Side-chain replacements in a minibinder against an Actinomyces viscosus pentapeptide repeat protein

The target was a pentapeptide repeat-containing protein from Actinomyces viscosus, possibly a single domain of it. Its site lay in the N-terminal half of the sequence, where short strands and loops presented hydrophobic side chains among charged and polar ones.

Target sequence: MVEDLQLAGADLSGVDAQRVRFEESRVGTLRLCDGSLADVDLRGLEMKVVSGVGSLGGATVSGQQLAELAPLMAAHLGLRVDG

Starting binder, 89 residues: GRPKKFKVVFDETDEESIIRLGKALLKSLIKELEEAEDDEDAEIIYIVKIRDKNGKTKTIVRVLKPGDNEEEVLEEFVKELKEILEELN

In silico complex, binder last:
Amino acid sequence: MVEDLQLAGADLSGVDAQRVRFEESRVGTLRLCDGSLADVDLRGLEMKVVSGVGSLGGATVSGQQLAELAPLMAAHLGLRVDG
Amino acid sequence: GRPKKFKVVFDETDEESIIRLGKALLKSLIKELEEAEDDEDAEIIYIVKIRDKNGKTKTIVRVLKPGDNEEEVLEEFVKELKEILEELN
Repeated sequence: MVEDLQLAGADLSGVDAQRVRFEESRVGTLRLCDGSLADVDLRGLEMKVVSGVGSLGGATVSGQQLAELAPLMAAHLGLRVDG
Repeated sequence: GRPKKFKVVFDETDEESIIRLGKALLKSLIKELEEAEDDEDAEIIYIVKIRDKNGKTKTIVRVLKPGDNEEEVLEEFVKELKEILEELN
């Protein structure tokens, strides 16, 4: 499956949303600072970079998305990755 | 260029959240078009699907083009959203 659509970025800072899902969409950078995405299904949204990963509490992601987000979440928690 | 598509689905979401998130996404899409100034054929198809508690659905489709007026597009979008929300239960 090939998606022809990609956004450079989407800014959802300060937004609170529930019972929302994305379908077959792509964004380069998703900005979430000071927002809340509880009960939001992100599995249909391809994301390269997330700013404000602390706002992801309660969102649904795929296993592949989790793997891609792990470095960002580690950085958010203050983990240092050297290697 | 090929049209870009962005689709969001609100499933029994409250009206205030639909308007706020729907507008935030629309603003981001308009910014994308402004940054693509060299591509006169750039288009974005913004698709918003709203499902109420009874399973009734309505869909808004907006085609965004370079040069569109942000204030005008947002105002028309909010008006259409409110009309659709009045039709849903």

In the starting model, the binder's first strand paired with the target's backbone at Arg19, Arg21 and Glu23, while its first helix lay over the target's Leu7, Leu12, Val15, Val20 and Phe22. Each trial was made on the parent, the best design up to that point, and compared with it. All structures and outcomes were computed, so experiments might show different effects on binding.

The first trial put leucine in place of Lys5, a first-strand residue that rested against the target's Leu5. Predicted affinity was essentially unchanged, and the parent was kept. The leucine only grazed the target's Glu24 and Ser25, which suggested that it had found no hydrophobic surface to cover.

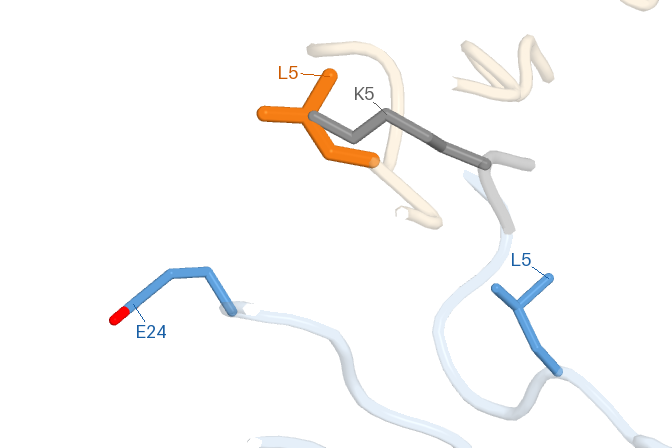
Leucine in place of Lys5 near the target's Leu5 and Glu24, with the old side chain gray, the new one orange and target residues blue. The close-ups each come from a single predicted structure, whose polar contacts are dashed; only those that persist from model to model count as bonds in the text.

The second trial combined tyrosine in place of Phe6, lysine in place of Glu12 and tyrosine in place of Glu32. Phe6 had nestled among the target's Leu7, Phe22, Ser25 and Leu45. Glu12, in a loop, had formed a salt bridge with the target's Arg19, and Glu32, on the first helix, had touched its Leu7 and Ala8. The variant came out far behind in the prediction and was dropped. It could not be placed reliably on the target. A hydroxyl in a hydrophobic pocket or a positive charge beside an arginine might have been responsible, but no replacement could be singled out.

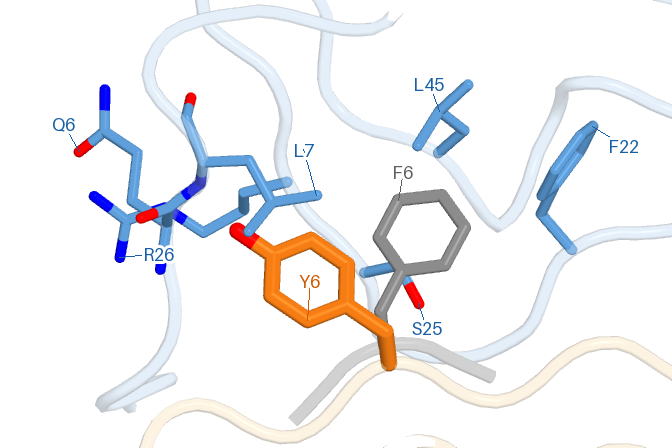
Tyrosine in place of Phe6, laid onto the parent's pose, with the target's Leu7, Phe22, Ser25 and Leu45.

Next came glutamine in place of Lys4, tyrosine in place of Leu21 and tyrosine in place of Glu35. Lys4, on the first strand, had leaned on the target's Leu5. On the helix, Leu21 had covered the target's Leu12, Val15 and Val20, and Glu35 had just reached its Ala8. The variant finished level in the prediction and was not retained. The binder shifted, with Gln4 hydrogen-bonding to the backbone of the target's Val2 and Arg26. Tyr21 still met the target's Leu12 and Val20, while Tyr35 made no lasting contact. An aromatic ring thus seemed tolerable at position 21, at least in this combination.

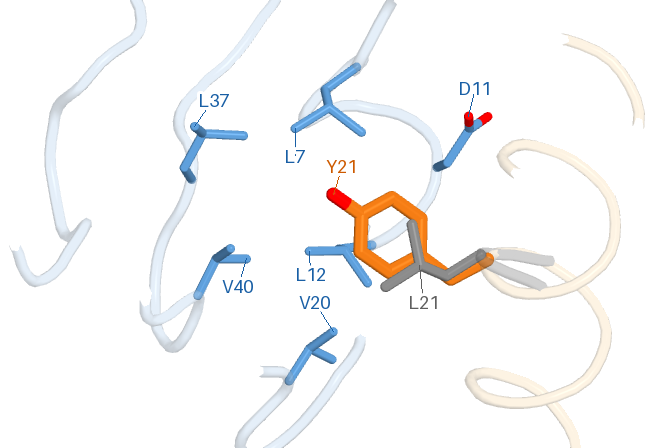
Tyrosine in place of Leu21, with the old binder laid onto the new pose, near the target's Leu7, Leu12 and Val20.

The fourth trial placed alanine in place of Lys53, a loop residue with no consistent contact with the target. The modelled interface was neither better nor worse, and the parent stood. The alanine also stayed clear of the target, probably too far away to matter.

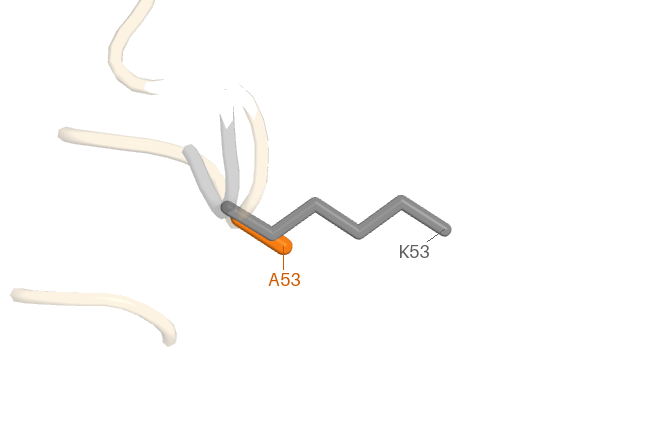
Alanine in place of Lys53, with no target residue near enough to be drawn.

Glutamine in place of Glu12 then removed the charge that paired with the target's Arg19. This was predicted to bind about as tightly, and it was not carried forward. The salt bridge disappeared, but a hydrogen bond involving the backbone linked Gln12 to that arginine. The charge pair appeared dispensable, as solvent-exposed ones often are.

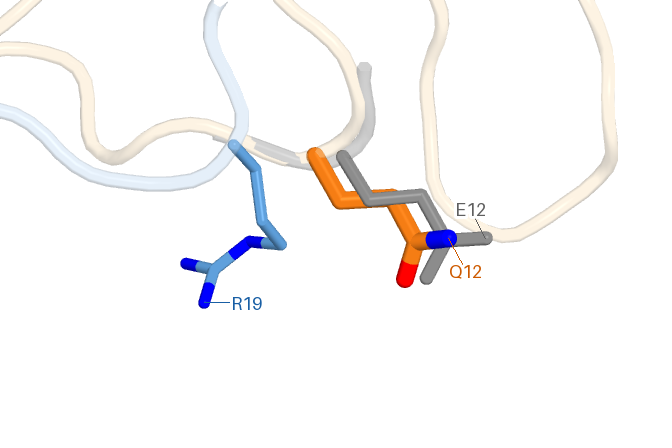
Glutamine in place of Glu12, beside the target's Arg19.

The sixth trial introduced leucine in place of Lys4, whose contact had been with the target's Leu5. Predicted affinity was much higher, and the variant became the parent. Leu4 lay against the target's Leu5, Gln6 and Leu7, and the binder's Glu32 gained a contact with that Gln6. A branched hydrocarbon probably covered the target's leucines better than a flexible, charged chain, extending the hydrophobic patch around the binder's Phe6.

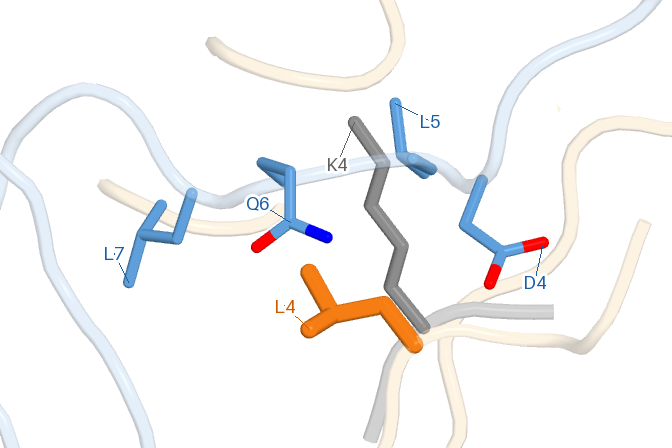
Leucine in place of Lys4, with the target's Asp4, Leu5, Gln6 and Leu7.

The seventh trial joined glutamine in place of Glu12, arginine in place of Leu25 and leucine in place of Asp39. In this parent, the loop residues Glu12 and Asp39 only brushed the target's Arg19 and Val2, respectively, whereas Leu25 on the helix sat against its Leu12 and Phe22. The modelled interface deteriorated sharply, and the variant was discarded. No dependable binding arrangement emerged. Since Gln12 had earlier been harmless, a charge at the hydrophobic position 25 was the likeliest cause, although it was not tested alone.

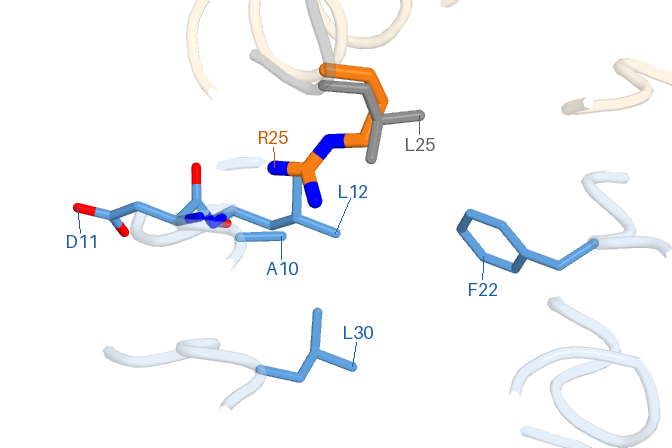
Arginine in place of Leu25, laid onto the parent's pose, with the target's Ala10, Leu12 and Phe22.

The eighth trial comprised isoleucine in place of Pro3, tryptophan in place of Asp11 and threonine in place of Val61. Pro3, on the first strand, and Val61, on the third, had no regular contact with the target, while Asp11 paired backbone to backbone with its Arg19. The variant came out ahead in the prediction, and all three replacements passed into the new parent. Trp11 kept the pairing and spread over the target's Arg19, Val20 and Arg21. Ile3 lightly touched the target's Leu5, Thr61 remained out of contact, and the binder's Arg2 gained contacts with the target's Glu3 and Leu5. An indole ring suits the long side chains of arginines, but losing the proline might also have helped the strand, so the credit could not be divided.

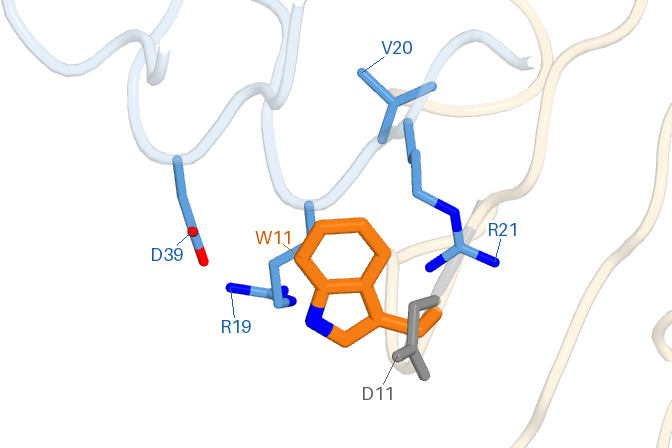
Tryptophan in place of Asp11, with the target's Arg19, Val20 and Arg21.

Methionine in place of Phe6 followed, altering the residue held among the target's Leu7, Phe22, Ser25 and Leu45. The design was predicted to bind far more weakly, and phenylalanine stayed. Met6 reached the target's Phe22 and Leu45 but no longer its Leu7 or Ser25, and a new salt bridge from the binder's Lys5 to the target's Glu24 did not compensate. The pocket seemed to need the breadth and rigidity of a ring as well as hydrophobicity.

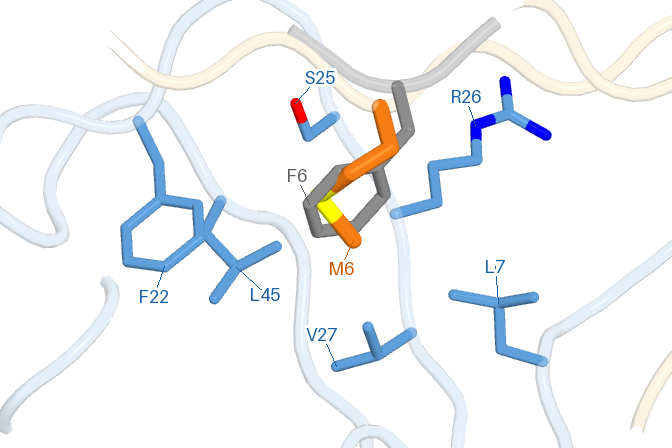
Methionine in place of Phe6, among the target's Leu7, Phe22, Ser25 and Leu45.

The tenth trial used serine in place of Thr13, a loop residue that touched the target's Gln18 and hydrogen-bonded to the backbone of both Gln18 and Arg19. Predicted affinity hardly moved, and the parent remained. Serine preserved the hydrogen bonds while giving up the packing, which implied that the hydroxyl mattered more than the methyl group.

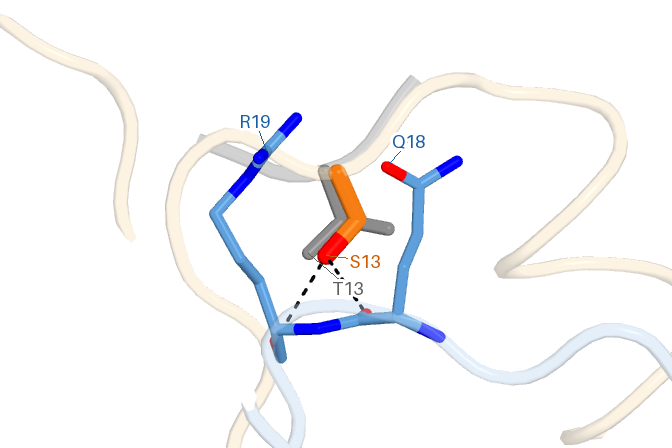
Serine in place of Thr13, beside the target's Gln18 and Arg19.

Tyrosine in place of Leu29 changed a helix residue that met the target's Leu7. This was expected to hurt considerably and was set aside. Tyr29 still touched that leucine, but the binder's Arg20 lost its hydrogen bond to the target's Gly14, and its Glu32 traded contact with the target's Gln6 for Ala8. The larger ring may have nudged the helix out of position.

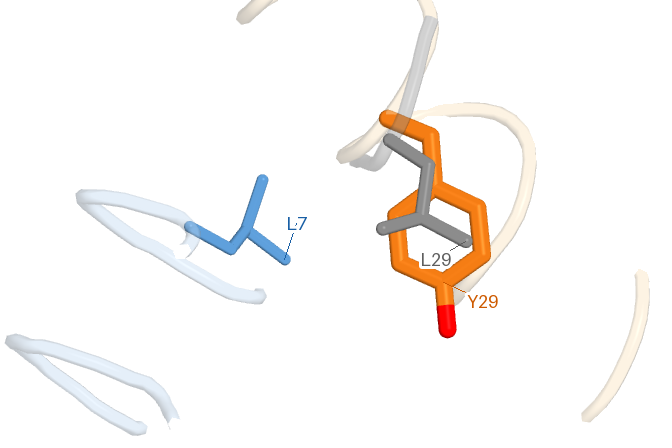
Tyrosine in place of Leu29, next to the target's Leu7.

The twelfth trial set aspartate in place of Glu12, which in this parent had a backbone hydrogen bond with the target's Arg19. The prediction was much the same, so glutamate was retained. Asp12 made the same bond, consistent with a position that depended little on side-chain length or negative charge.

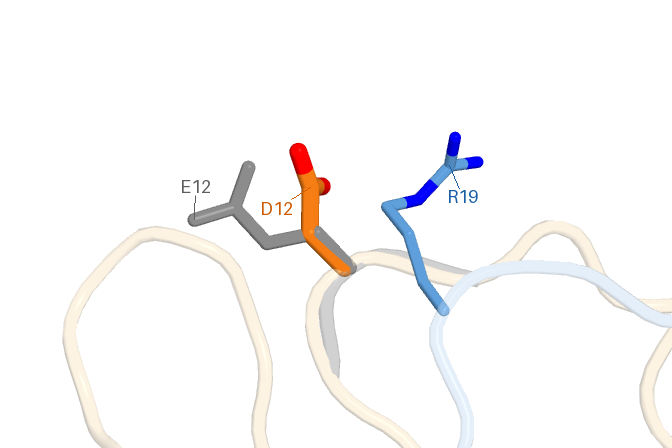
Aspartate in place of Glu12, beside the target's Arg19.

Lysine in place of Leu21 then altered the helix residue covering the target's Leu12, Val15 and Val20. Predicted affinity was far lower, and the replacement was rejected. The model no longer settled on a credible complex. Because tyrosine had been accommodated here, the difficulty was probably the burial of a charge against hydrophobic side chains, and less likely one of size.

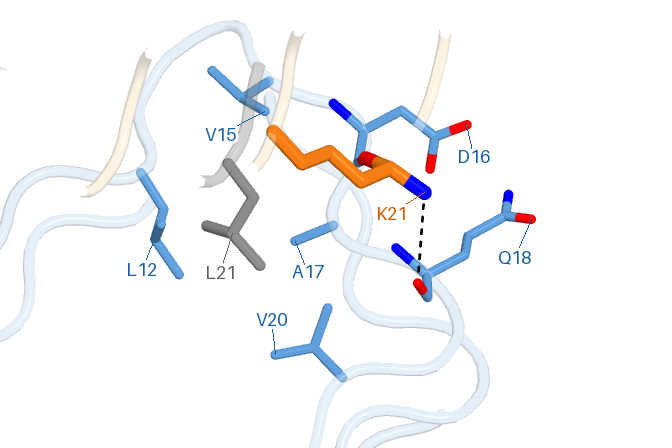
Lysine in place of Leu21, with the target's Leu12, Val15 and Val20.

The fourteenth trial put isoleucine in place of Arg20, a helix residue hydrogen-bonded to the backbone of the target's Gly14. The modelled interface deteriorated markedly, and arginine was kept. Ile20 touched the target's Val15 but could not form the bond, and the binder's Arg2 lost contact with the target's Leu5. A long hydrogen-bond donor apparently served this spot better than added hydrophobic contact.

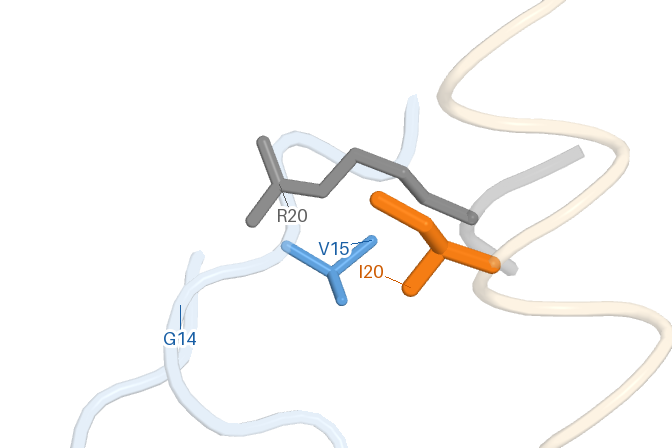
Isoleucine in place of Arg20, near the target's Gly14 and Val15.

Serine in place of Gly1 changed the binder's N-terminal residue, which had no persistent contact with the target. The variant was predicted to bind more tightly and became the parent. Ser1 did not engage the target either, so the contacts did not explain the gain.

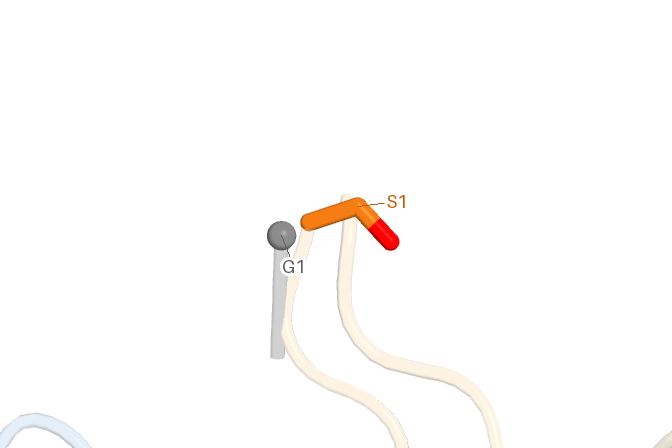
Serine in place of Gly1, with no target residue within drawing distance.

The sixteenth trial introduced methionine in place of Thr13, the residue bonded to the backbone of the target's Gln18 and Arg19. It came out far behind in the prediction and went no further. Met13 merely skimmed the target's Gln18, Arg19 and Val20, without those hydrogen bonds. The binder's Val8 and Val9 also lost their packing against the target's Val20 and Arg21, respectively. Taken with the serine result, this suggested that a small hydroxyl side chain secured this end of the paired strand.

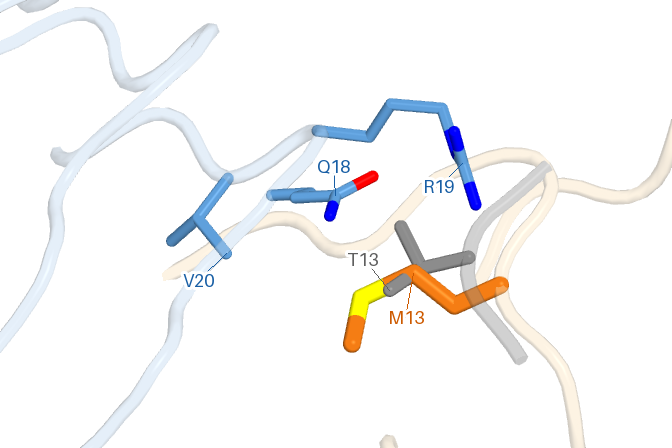
Methionine in place of Thr13, with the target's Gln18, Arg19 and Val20.

The seventeenth trial brought together leucine in place of Arg2, alanine in place of Asp14 and isoleucine in place of Leu25. Arg2, on the first strand, had hydrogen-bonded to the backbone of the target's Glu3 and Asp4. Asp14, in a loop, had faint contact with the target's Gln18 and Arg19, and Leu25 had rested on its Leu12 and Phe22. Predicted affinity was lower, and the parent was kept. Leu2 lay along the target's Glu3, Asp4 and Leu5 without hydrogen bonds, Ala14 just reached its Arg19, and Ile25 kept Phe22 but lost Leu12. Either the missing bonds or the reduced helix packing could have contributed.

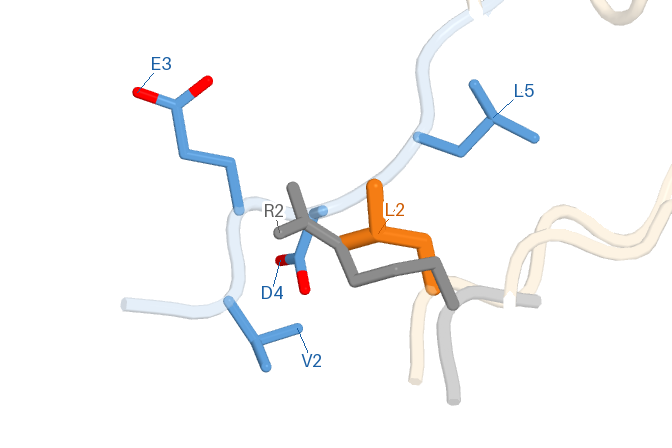
Leucine in place of Arg2, with the target's Val2, Glu3, Asp4 and Leu5.

The eighteenth trial placed arginine in place of Glu32, which touched the target's Gln6 and Leu7 and hydrogen-bonded to the backbone of its Ala8. The modelled interface held steady, and the replacement was not adopted. Arg32 lay against the target's Leu5 and Leu7 and bonded to the backbone of Gln6 instead. A long polar side chain of either charge seemed able to find a partner here.

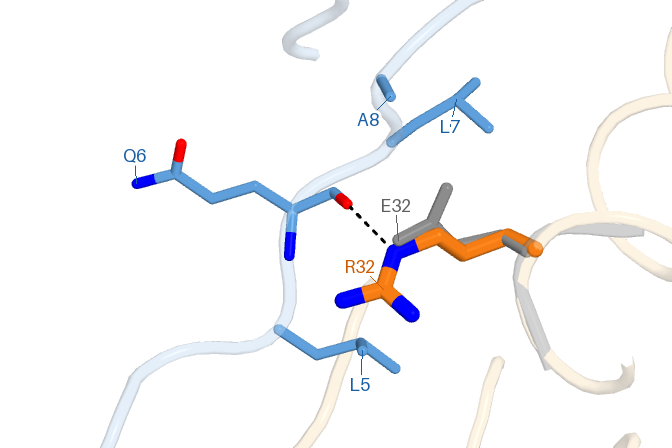
Arginine in place of Glu32, with the target's Leu5, Gln6, Leu7 and Ala8.

The best design was therefore the one from the fifteenth trial, carrying Ser1, Ile3, Leu4, Trp11 and Thr61. It came out far ahead of the starting binder in the prediction, and its interface was modelled with confidence.

Final sequence: SRILKFKVVFWETDEESIIRLGKALLKSLIKELEEAEDDEDAEIIYIVKIRDKNGKTKTITRVLKPGDNEEEVLEEFVKELKEILEELN

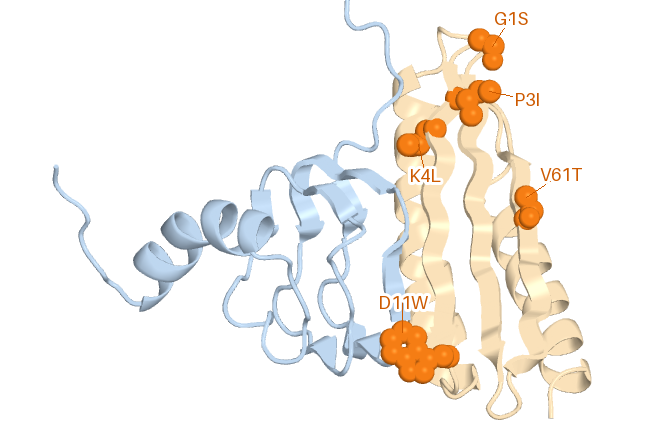
The whole final complex, with the target pale blue, the binder pale orange and side chains that differ from the start as orange spheres.

Overall, the predictions favored a binder whose strand paired through positions 7, 9 and 11 with the target's Glu23, Arg21 and Arg19, and whose side chains covered the adjacent hydrophobic surface. They favored leucine at position 4 against the target's Leu5 and Leu7, and phenylalanine at position 6 among its Leu7, Phe22 and Leu45. On the helix, leucines at positions 21, 25 and 29 suited the surface formed by the target's Leu7, Leu12, Val15, Val20 and Phe22. Tryptophan at position 11 fitted over the target's arginines, although it and Leu25 were assessed only alongside other changes.

Around this core, the predictions favored side chains that bonded to the target's backbone, namely threonine or serine at position 13, arginine at 20 and possibly arginine at 2. Binder positions 5, 12 and 32 allowed some latitude. The choices expected to hurt were a charge at position 21 and probably 25, methionine at 6, a bulky tyrosine at 29, and hydrophobic side chains that gave up the hydrogen bonds at 13 or 20.